Side-chain recognition between a minibinder and a Blastococcus colisei protein

The target is the polyketide cyclase/dehydrase/lipid transport protein of Blastococcus colisei, or possibly one domain of it.

Target sequence: MAAEETVRCTNAAGFSVAHPADWSVNRGDVLPGCSWFAAEPFTVPEASDVRLADITLSVQPGTDLFARWPDEIARSTVEVGGRPALRVEQVTGPGFYPEGTPITTYVVDLGPARDGDEVLVADTVGLPGSDHDRNVEVLDAMMASLALDGAGRV

Starting binder sequence: SEEEFERALRIAVERIQRRADKLGISPEVREDVLEKAEKFLRRHYEKYGSFSEYDIRQMLDMAARFMQQERKQQ

A model of the two together, with the target as the first chain:
């Protein structure tokens, strides 16, 4: 049986997304499953939250959906999973990444949780050797497919 | 304020040092990472006068990735 063009995975934080069937997705041993996505196989380091994948999704505290991102060059308001969201573009200055590295980030308002408001942060970083245009297309499609589990949300 | 910058730098240094300890990062790479972190924070502080929550979070994420890649080269 060949892999489906897309398949869905579910994250314990209450979201699901469709991703390319031939991409690798973390199993949930270290990070919640359905958090890291890459076109090539990868390993999540034990006891680490280090980004090593092409696309990462994480739920974080979010006190201000509209807060600035470093080296931000553009933003647009969008809707993801029926929620207010921002699509942010960055081009990095000198530092950890090569100067001029593009980053595309979605920030999705998840609303209230037990400990306050949360956001979903989903991004891809165009490091040398990556196919950033392809990864942005996949990220956009994943966000278009994002579903928040209504049964599990308060 | 300069006080806000100094506090942000102190937090960043502490978190970077802890991650470097866990990853077994050499003193040379550690010094390089701390220098990059200070420059990152200084540049954004000079440009904006303050830090958003994402300035610090994303900077630390970049630093961790950098250290992980350097560890693979050691």
């Amino acid at each position: 049986m060949a892999a489906e063009e897309t398949v869905r995975c579910t994250n314990a934080a209450g979201f699901s997304v469709a991703h390319p069937a031939d991409w690798s997705v973390n199993r949930g041993d270290v990070l919640p499953g359905c958090s890291w996505f890459a076109a090539e196989p990868f390993t999540v380091p034990e006891a680490s939250d280090v980004r090593l994948a092409d696309i990462t999704l994480s739920v974080q505290p979010g006190t201000d959906l509209f807060a600035r991102w470093p080296d931000e060059i553009a933003r647009s308001t969008v809707e993801v999973g029926g929620r207010p969201a921002l699509r942010v573009e960055q081009v990095t200055g000198p530092g950890f990444y090569p100067e001029g590295t593009p980053i595309t980030t979605y920030v999705v308002d998840l609303g209230p949780a037990r400990d306050g408001d949360e956001v979903l942060v989903a991004d891809t970083v165009g490091l040398p050797g990556s196919d950033h245009d392809r990864n942005v297309e996949v990220l956009d499609a994943m966000m278009a497919s994002l579903a928040l589990d209504g049964a599990g949300r308060v | 304020s300069e006080e806000e910058f100094e506090r942000a730098l102190r937090i960043a240094v502490e978190r970077i040092q802890r991650r470097a300890d866990k990853l077994g990062i050499s003193p040379e790479v550690r010094e390089d990472v701390l220098e990059k972190a200070e420059k990152f924070l200084r540049r954004h502080y000079e440009k904006y006068g303050s830090f958003s929550e994402y300035d610090i979070r994303q900077m630390l994420d970049m630093a961790a990735r950098f250290m992980q890649q350097e560890r693979k080269q050691q």

All structures and binding effects described here are computed predictions, not experimental findings.

1. For the binder carrying Tyr54Met/Asp61Trp/Met62Phe/Gln68Leu, predicted association with the target is disfavored relative to the starting design. Met54 keeps contact with target Trp69 but trades Ala67 for Leu65. Phe62 reaches further, to target Thr92 and Ile103, and Leu68 adds target Pro45. Trp61 gives up a salt bridge to target Arg51, and binder Arg57 loses its hydrogen bond to target Gln60. The added nonpolar contact may not repay these polar losses. The starting design remains the running best.

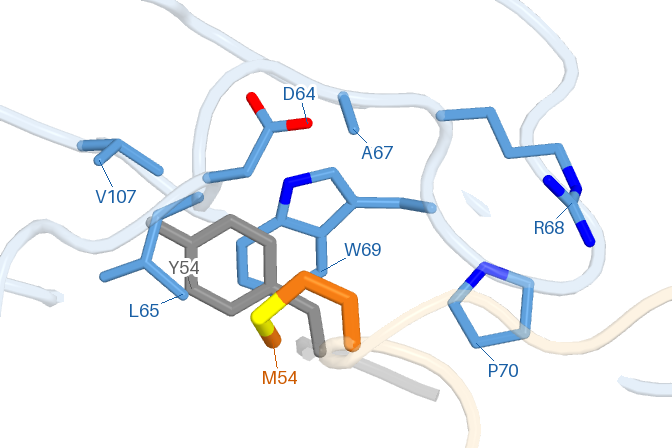
Tyr54Met near target Leu65, Ala67 and Trp69, with the old side chain gray, the new one orange and target residues blue. Throughout, dashed lines are the polar contacts of just the one model drawn; some don't hold up in repeat predictions, and the text doesn't count them.

2. Predicted engagement of the target by the Arg15Ala/Ser50Met/Arg65Trp/Phe66Tyr variant intensifies. Arg65 had hydrogen-bonded to the backbone of target Arg51 and lain against Tyr97 and Leu127. Trp65 drops that bond but spans target Phe96, Tyr97, Pro98 and Leu127, a nonpolar patch well suited to an indole ring. Tyr66 stays on target Phe96, Ala15 makes no lasting contact, and Met50 loses a backbone hydrogen bond to target Arg68. Trp65 is a plausible source of the gain, though it is not tested alone. This mutant becomes the running best.

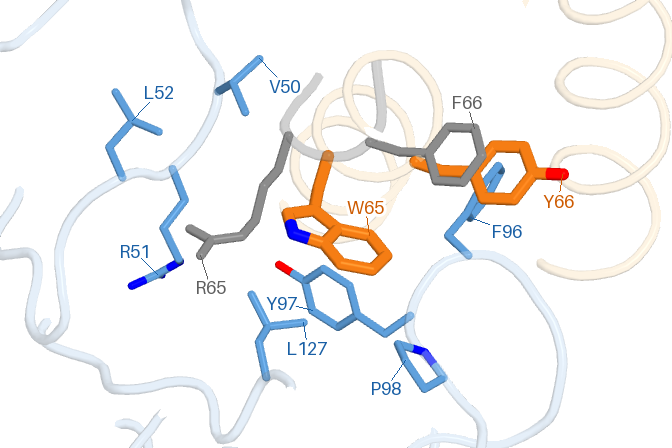
Arg65Trp and Phe66Tyr beside target Phe96, Tyr97, Pro98 and Leu127.

3. As a variant of the running best, Arg19Lys/Phe40Tyr/Arg43Gly/Ala64Val is predicted to be a much weaker binder. Gly43 forfeits the salt bridge to target Asp71 and may also loosen the binder's second helix. Tyr40 only grazes target Pro70, where phenylalanine had rested. Lys19 still pairs with target Asp49 but no longer packs against it. Closer contact between Val64 and target Val50 apparently cannot compensate.

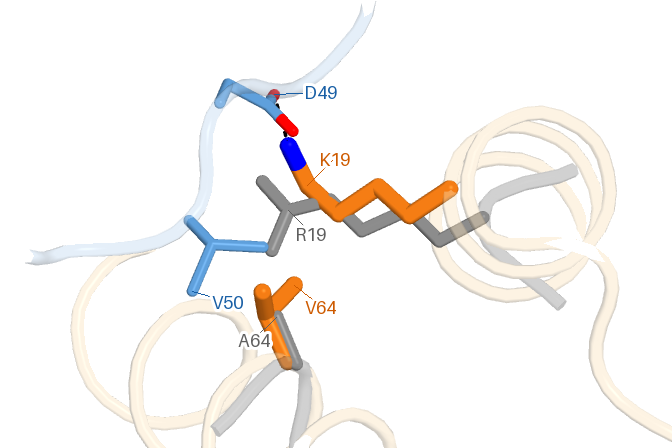
Arg19Lys and Ala64Val near target Asp49 and Val50.

4. When Ala63Leu/Ala64Ile/Tyr66Asn/Gln68Asn is modeled, the complex is greatly destabilized. No reliable binding geometry emerges, so only the former contacts can guide interpretation. Binder Ala63 and Tyr66 both lay against target Phe96, while Gln68 and, marginally, Ala64 met target Val50. Leucine may crowd the Phe96 ring, and asparagine would offer it little nonpolar surface.

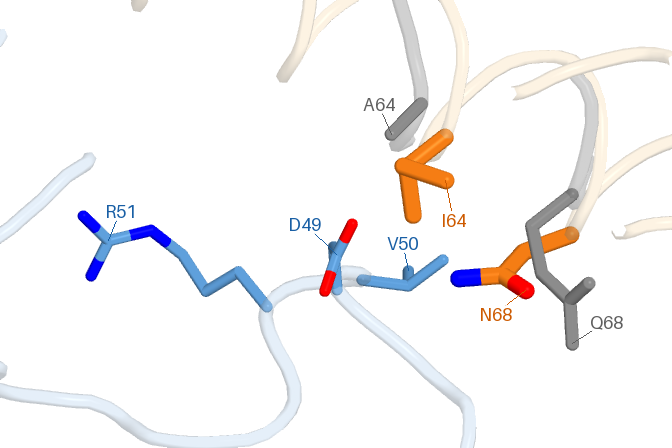
Ala64Ile and Gln68Asn, laid onto the earlier pose, near target Asp49, Val50 and Arg51.

5. For the binder carrying Ser52Pro/Tyr54Glu/Met62Glu/Ala64Lys, modeled association is disfavored relative to the running best. Several new contacts form: Pro52 meets target Arg68, Lys64 pairs with target Asp49, and Glu62 hydrogen-bonds to the backbone of target Phe96 and Tyr97. Glu54, however, loses the tyrosine's contacts with target Ala67 and Val119. Both glutamates now sit against nonpolar groups, where shedding water from a charge probably costs more than the new bonds return.

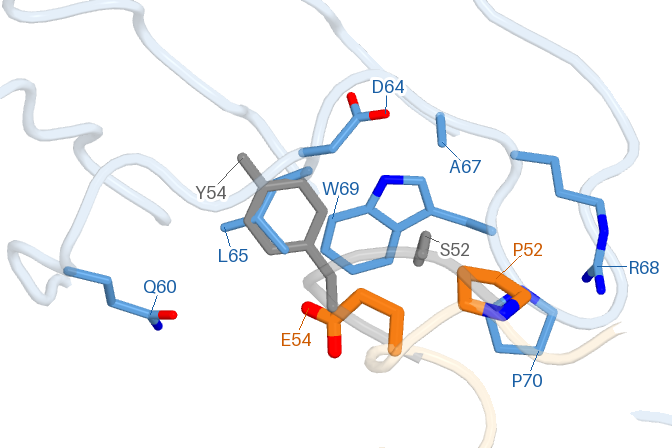
Tyr54Glu and Ser52Pro near target Leu65, Ala67, Arg68 and Trp69.

6. Computed engagement of the target by the Ala37Ser/Arg43Glu/Tyr66Leu/Gln68Met variant wanes sharply. Ser37 and Leu66 roughly preserve their predecessors' contacts with target Phe96, as Met68 does with target Val50. The clearest change is at binder position 43, where glutamate breaks the salt bridge to target Asp71 and could be repelled by it. Binder Val33 also slips off target Phe96.

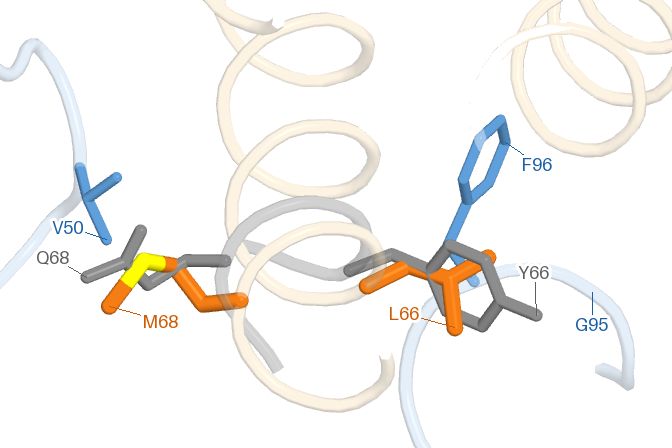
Tyr66Leu and Gln68Met with target Val50, Gly95 and Phe96.

7. As a variant of the running best, Ala37Asn/Lys47Pro/Glu53Lys/Asp55Thr is expected to bind far more weakly. The binder shifts on the target: Thr55 lacks the aspartate's contact with target Pro70, and binder Tyr48 leaves target Arg68. The other mutated positions had touched the target only lightly, so the cause may be structural. Pro47 could distort the end of the second helix, and β-branched threonine is a poor helix former.

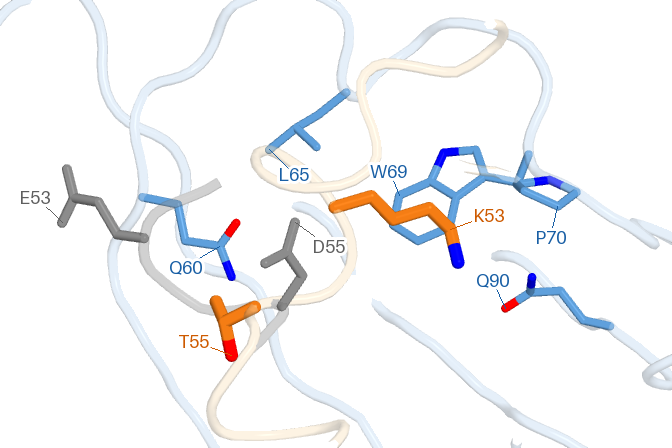
Glu53Lys and Asp55Thr near target Gln60, Trp69 and Pro70, with the old binder laid onto the new pose.

8. When Lys22Arg/Lys36Arg/Gln58Arg/Trp65Gln is modeled, the complex is severely destabilized. The binder's placement is too uncertain to assign new contacts. Gln65 removes the ring that covered the target's Phe96–Pro98 loop and Leu127, and Arg58 replaces a glutamine that lay on target Trp69 and hydrogen-bonded to Gln90. Either could matter more than the two conservative lysine replacements.

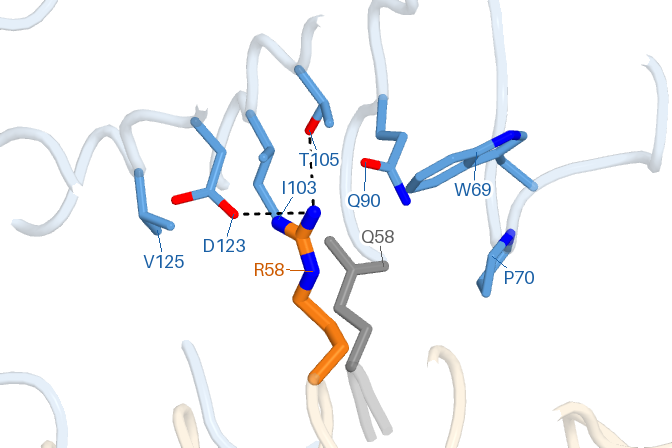
Gln58Arg among target Trp69, Gln90, Thr105 and Asp123.

9. For the binder carrying Val33Glu/Phe40Trp/Tyr48Arg/Arg57Lys, predicted association is strongly disfavored relative to the running best. No dependable pose is found. Glu33 would bring a charge to target Phe96, Trp40 extra bulk to target Pro70, and Arg48 a like charge to target Arg68. Lys57 shortens the side chain that met target Gln60. These possible liabilities cannot be separated.

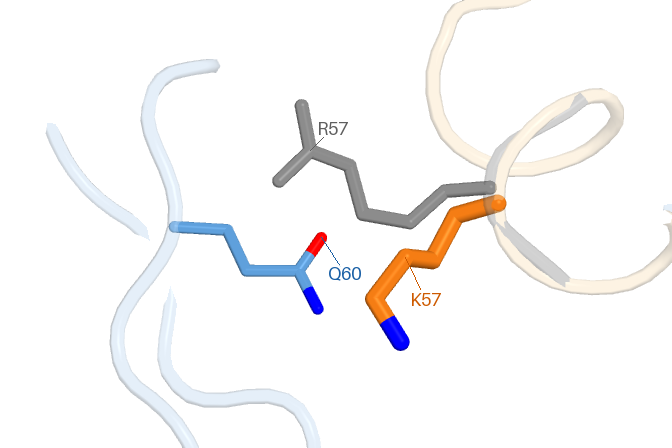
Arg57Lys beside target Gln60, with the variant laid onto the earlier pose.

10. Modeled engagement of the target by the Ser1Gly/Gly49Glu/Asp55Ser/Leu60Val variant intensifies. Ser55 touches target Pro70 just as the aspartate did, and the other mutated positions have no persistent target contact before or after. The gains lie elsewhere, at target Asp49, where binder Arg19 adds a hydrogen bond to the backbone and binder Lys22 moves into closer contact. The helices may settle differently, but the contacts do not reveal which mutation is responsible. This mutant is carried forward as the running best.

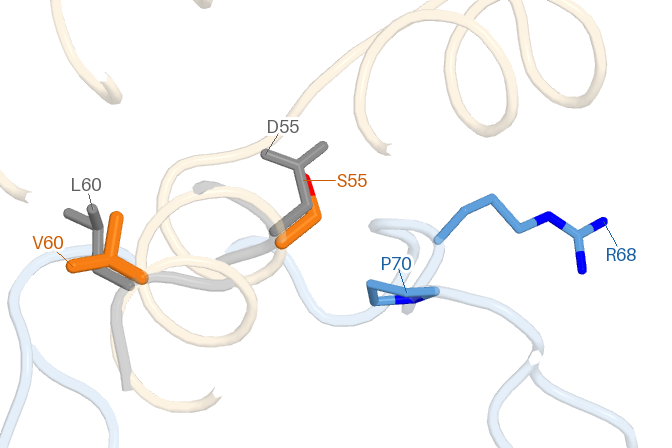
Asp55Ser and Leu60Val, shown with target Arg68 and Pro70.

11. As a variant of the running best, Arg19Gly/Arg43Asp/Asp61Glu/Ala64Gly is a weaker binder in the prediction. Gly19 scarcely reaches target Asp49, and Asp43 loses both the salt bridge to target Asp71 and a hydrogen bond to the backbone of Pro94. Glu61 pairs with target Arg51 but also approaches the like charge of Asp123. Gly64 loses a faint contact with target Asp49 and Val50. Removing basic residues from acidic loops likely contributes, as may placing glycines in helices.

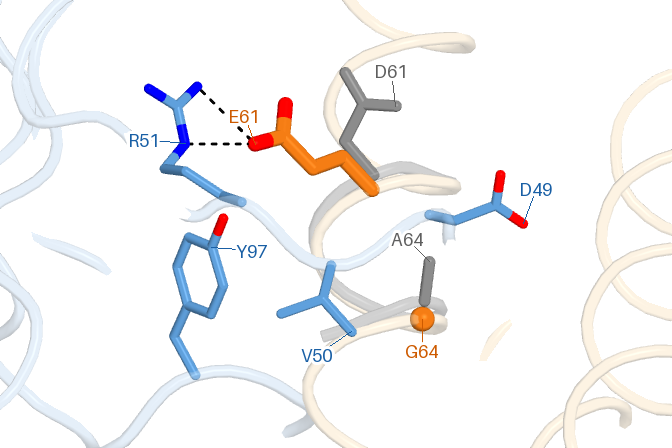
Asp61Glu and Ala64Gly near target Asp49, Val50, Arg51 and Tyr97.

12. When Arg19Lys/Lys22Ile/Phe40Tyr/Met62Tyr is modeled, the complex is markedly destabilized. Lys19 forms a salt bridge with target Asp49 but loses the backbone hydrogen bond, while Ile22 abandons that aspartate for target Ala47. Tyr40 keeps target Pro70 but not Phe96, and binder Arg43 parts from target Asp71. Tyr62 extends to target Thr92 and Ile103, as phenylalanine did in mutant 1, again without a net benefit to the mutant.

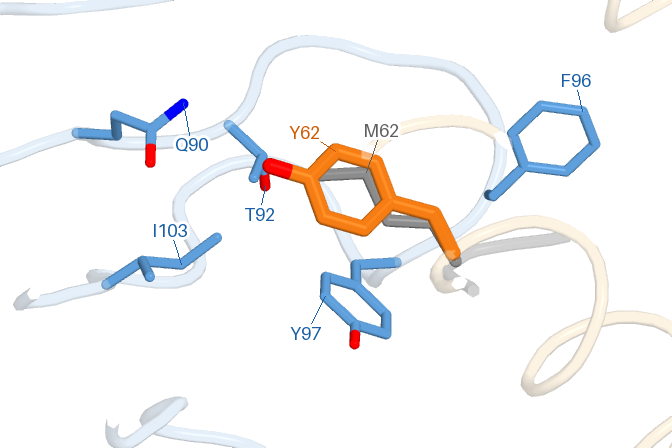
Met62Tyr among target Thr92, Phe96, Tyr97 and Ile103.

13. For the binder carrying Val33Asp/Arg43Pro/Glu53Leu/Met62Ile, computed association is heavily disfavored relative to the running best. The model cannot place this mutant with confidence. Asp33 puts a charge where valine met target Phe96, and Pro43 removes the partner of target Asp71 while probably kinking its helix. Branched Ile62 may fit against target Phe96 and Tyr97 less readily than flexible methionine. The replaced Glu53 had only brushed target Pro61.

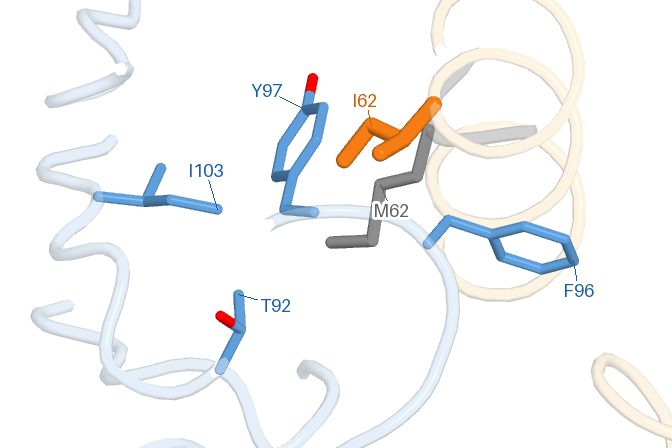
Met62Ile, laid onto the earlier pose, near target Thr92, Phe96, Tyr97 and Ile103.

14. Predicted engagement of the target by the Leu23Lys/Phe40Ala/His44Asn/Gln58Arg variant wanes steeply. Arg58 leaves target Trp69 but hydrogen-bonds to Gln90 and Thr105 and forms a salt bridge with Asp123. Asn44 stays on target Pro70. Meanwhile Ala40 loses target Pro70 and Phe96, Lys23 largely withdraws from target Val50, and binder Lys22 separates from target Asp49. The arginine's polar network seems unable to offset these losses.

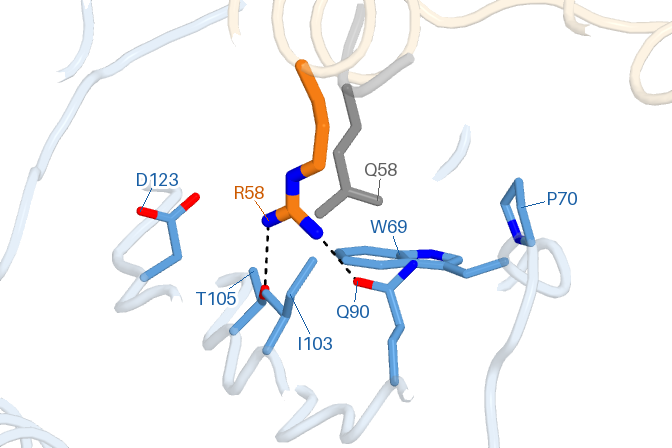
Gln58Arg with target Trp69, Gln90, Ile103, Thr105 and Asp123.

15. As a variant of the running best, Lys36Phe/Phe40Tyr/Asp61Met/Ala63Glu is predicted to be a far weaker binder. It adopts no trustworthy pose. Binder Lys36, Phe40 and Ala63 all bordered target Phe96, whereas Asp61 only skimmed target Tyr97. Adding a ring, a hydroxyl and a carboxylate around Phe96 may leave its site too crowded and too polar.

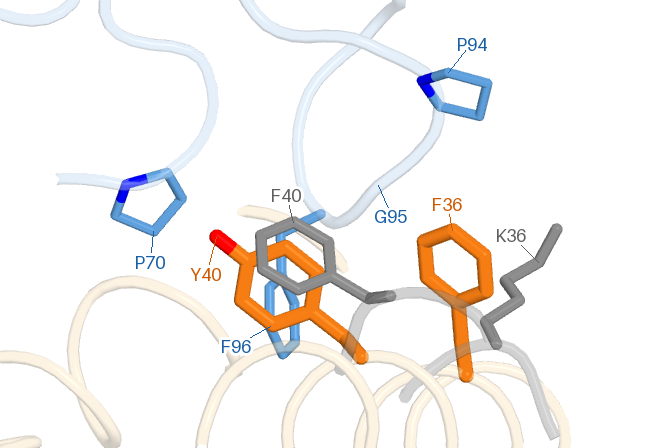
Phe40Tyr and Lys36Phe near target Pro70, Pro94, Gly95 and Phe96.

16. When Arg19Lys/Tyr48Ser/Met62Leu/Ala63Leu is modeled, the complex is substantially destabilized. The binder moves, with Lys19 releasing target Asp49 and Ser48 losing the tyrosine's contact with target Arg68. Leu62 keeps target Phe96 but exchanges Tyr97 for Leu127. Leu63 leaves target Phe96, as do binder Val33 and Lys36. Together with mutants 4 and 15, this suggests that binder position 63 has little room beyond a methyl group.

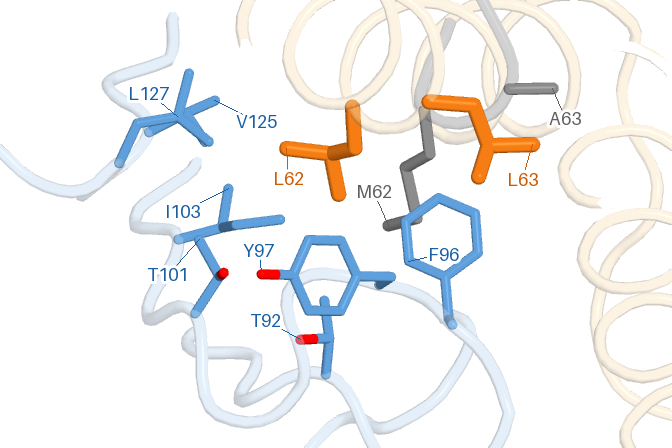
Met62Leu and Ala63Leu near target Phe96, Tyr97 and Leu127.

17. For the binder carrying Val33Tyr/His44Trp/Tyr48Asp/Met59Leu, predicted association is strongly disfavored relative to the running best. Trp44 and Leu59 preserve contact with target Pro70 and Phe96, respectively, but the larger Tyr33 hardly touches Phe96. Asp48 makes no lasting contact with target Arg68 despite its opposite charge, which suggests that this site rewards a ring lying against the arginine. Binder Arg19 and Lys22 also loosen their hold on target Asp49.

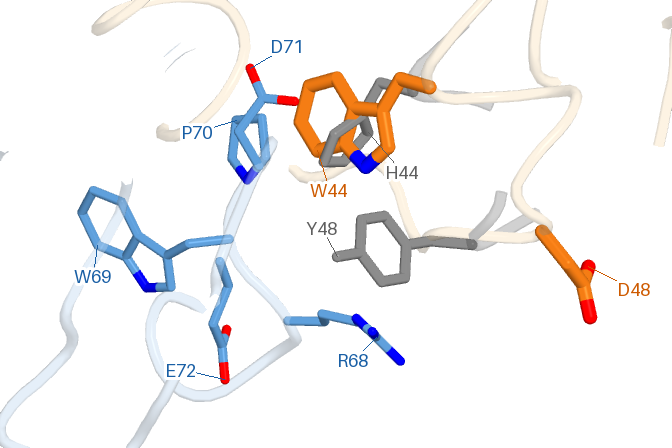
His44Trp and Tyr48Asp along target Arg68, Trp69, Pro70 and Asp71.

The best design overall is mutant 10, which also carries the mutations of mutant 2. It has a confidently modeled interface and is predicted to bind better than the starting design.

Final binder sequence: GEEEFERALRIAVEAIQRRADKLGISPEVREDVLEKAEKFLRRHYEKYEMFSEYSIRQMVDMAAWYMQQERKQQ

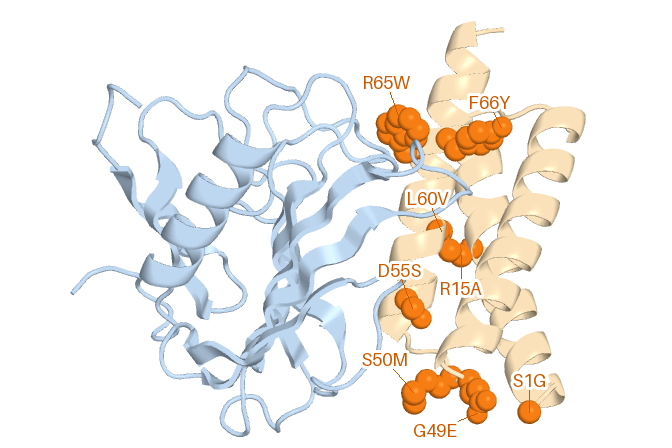
The final complex, with the target pale blue, the binder pale orange and side chains that differ from the start as orange spheres.

Because the mutations come in groups, preferences at single positions are inferences. The predictions favor a close, largely nonpolar enclosure of target Phe96, built from binder Val33, Lys36, Phe40, Met59, Met62, a small Ala63 and aromatic Tyr66, with Trp65 extending across target Tyr97, Pro98 and Leu127. Along the target's Arg68–Pro70 loop they favor rings at binder positions 40, 44, 48 and 54. Binder Gln58 and Arg57 supply hydrogen bonds to target Gln90 and Gln60, and Leu23 and Gln68 cover target Val50.

The target's acidic loop residues appear to want basic partners: binder Arg19 and Lys22 for Asp49, and binder Arg43 for Asp71. The predictions argue against acidic residues at binder positions 33, 43, 54, 62 and 63, extra bulk around target Phe96, proline or glycine within the contacting helices, and polar contacts gained at the expense of existing packing.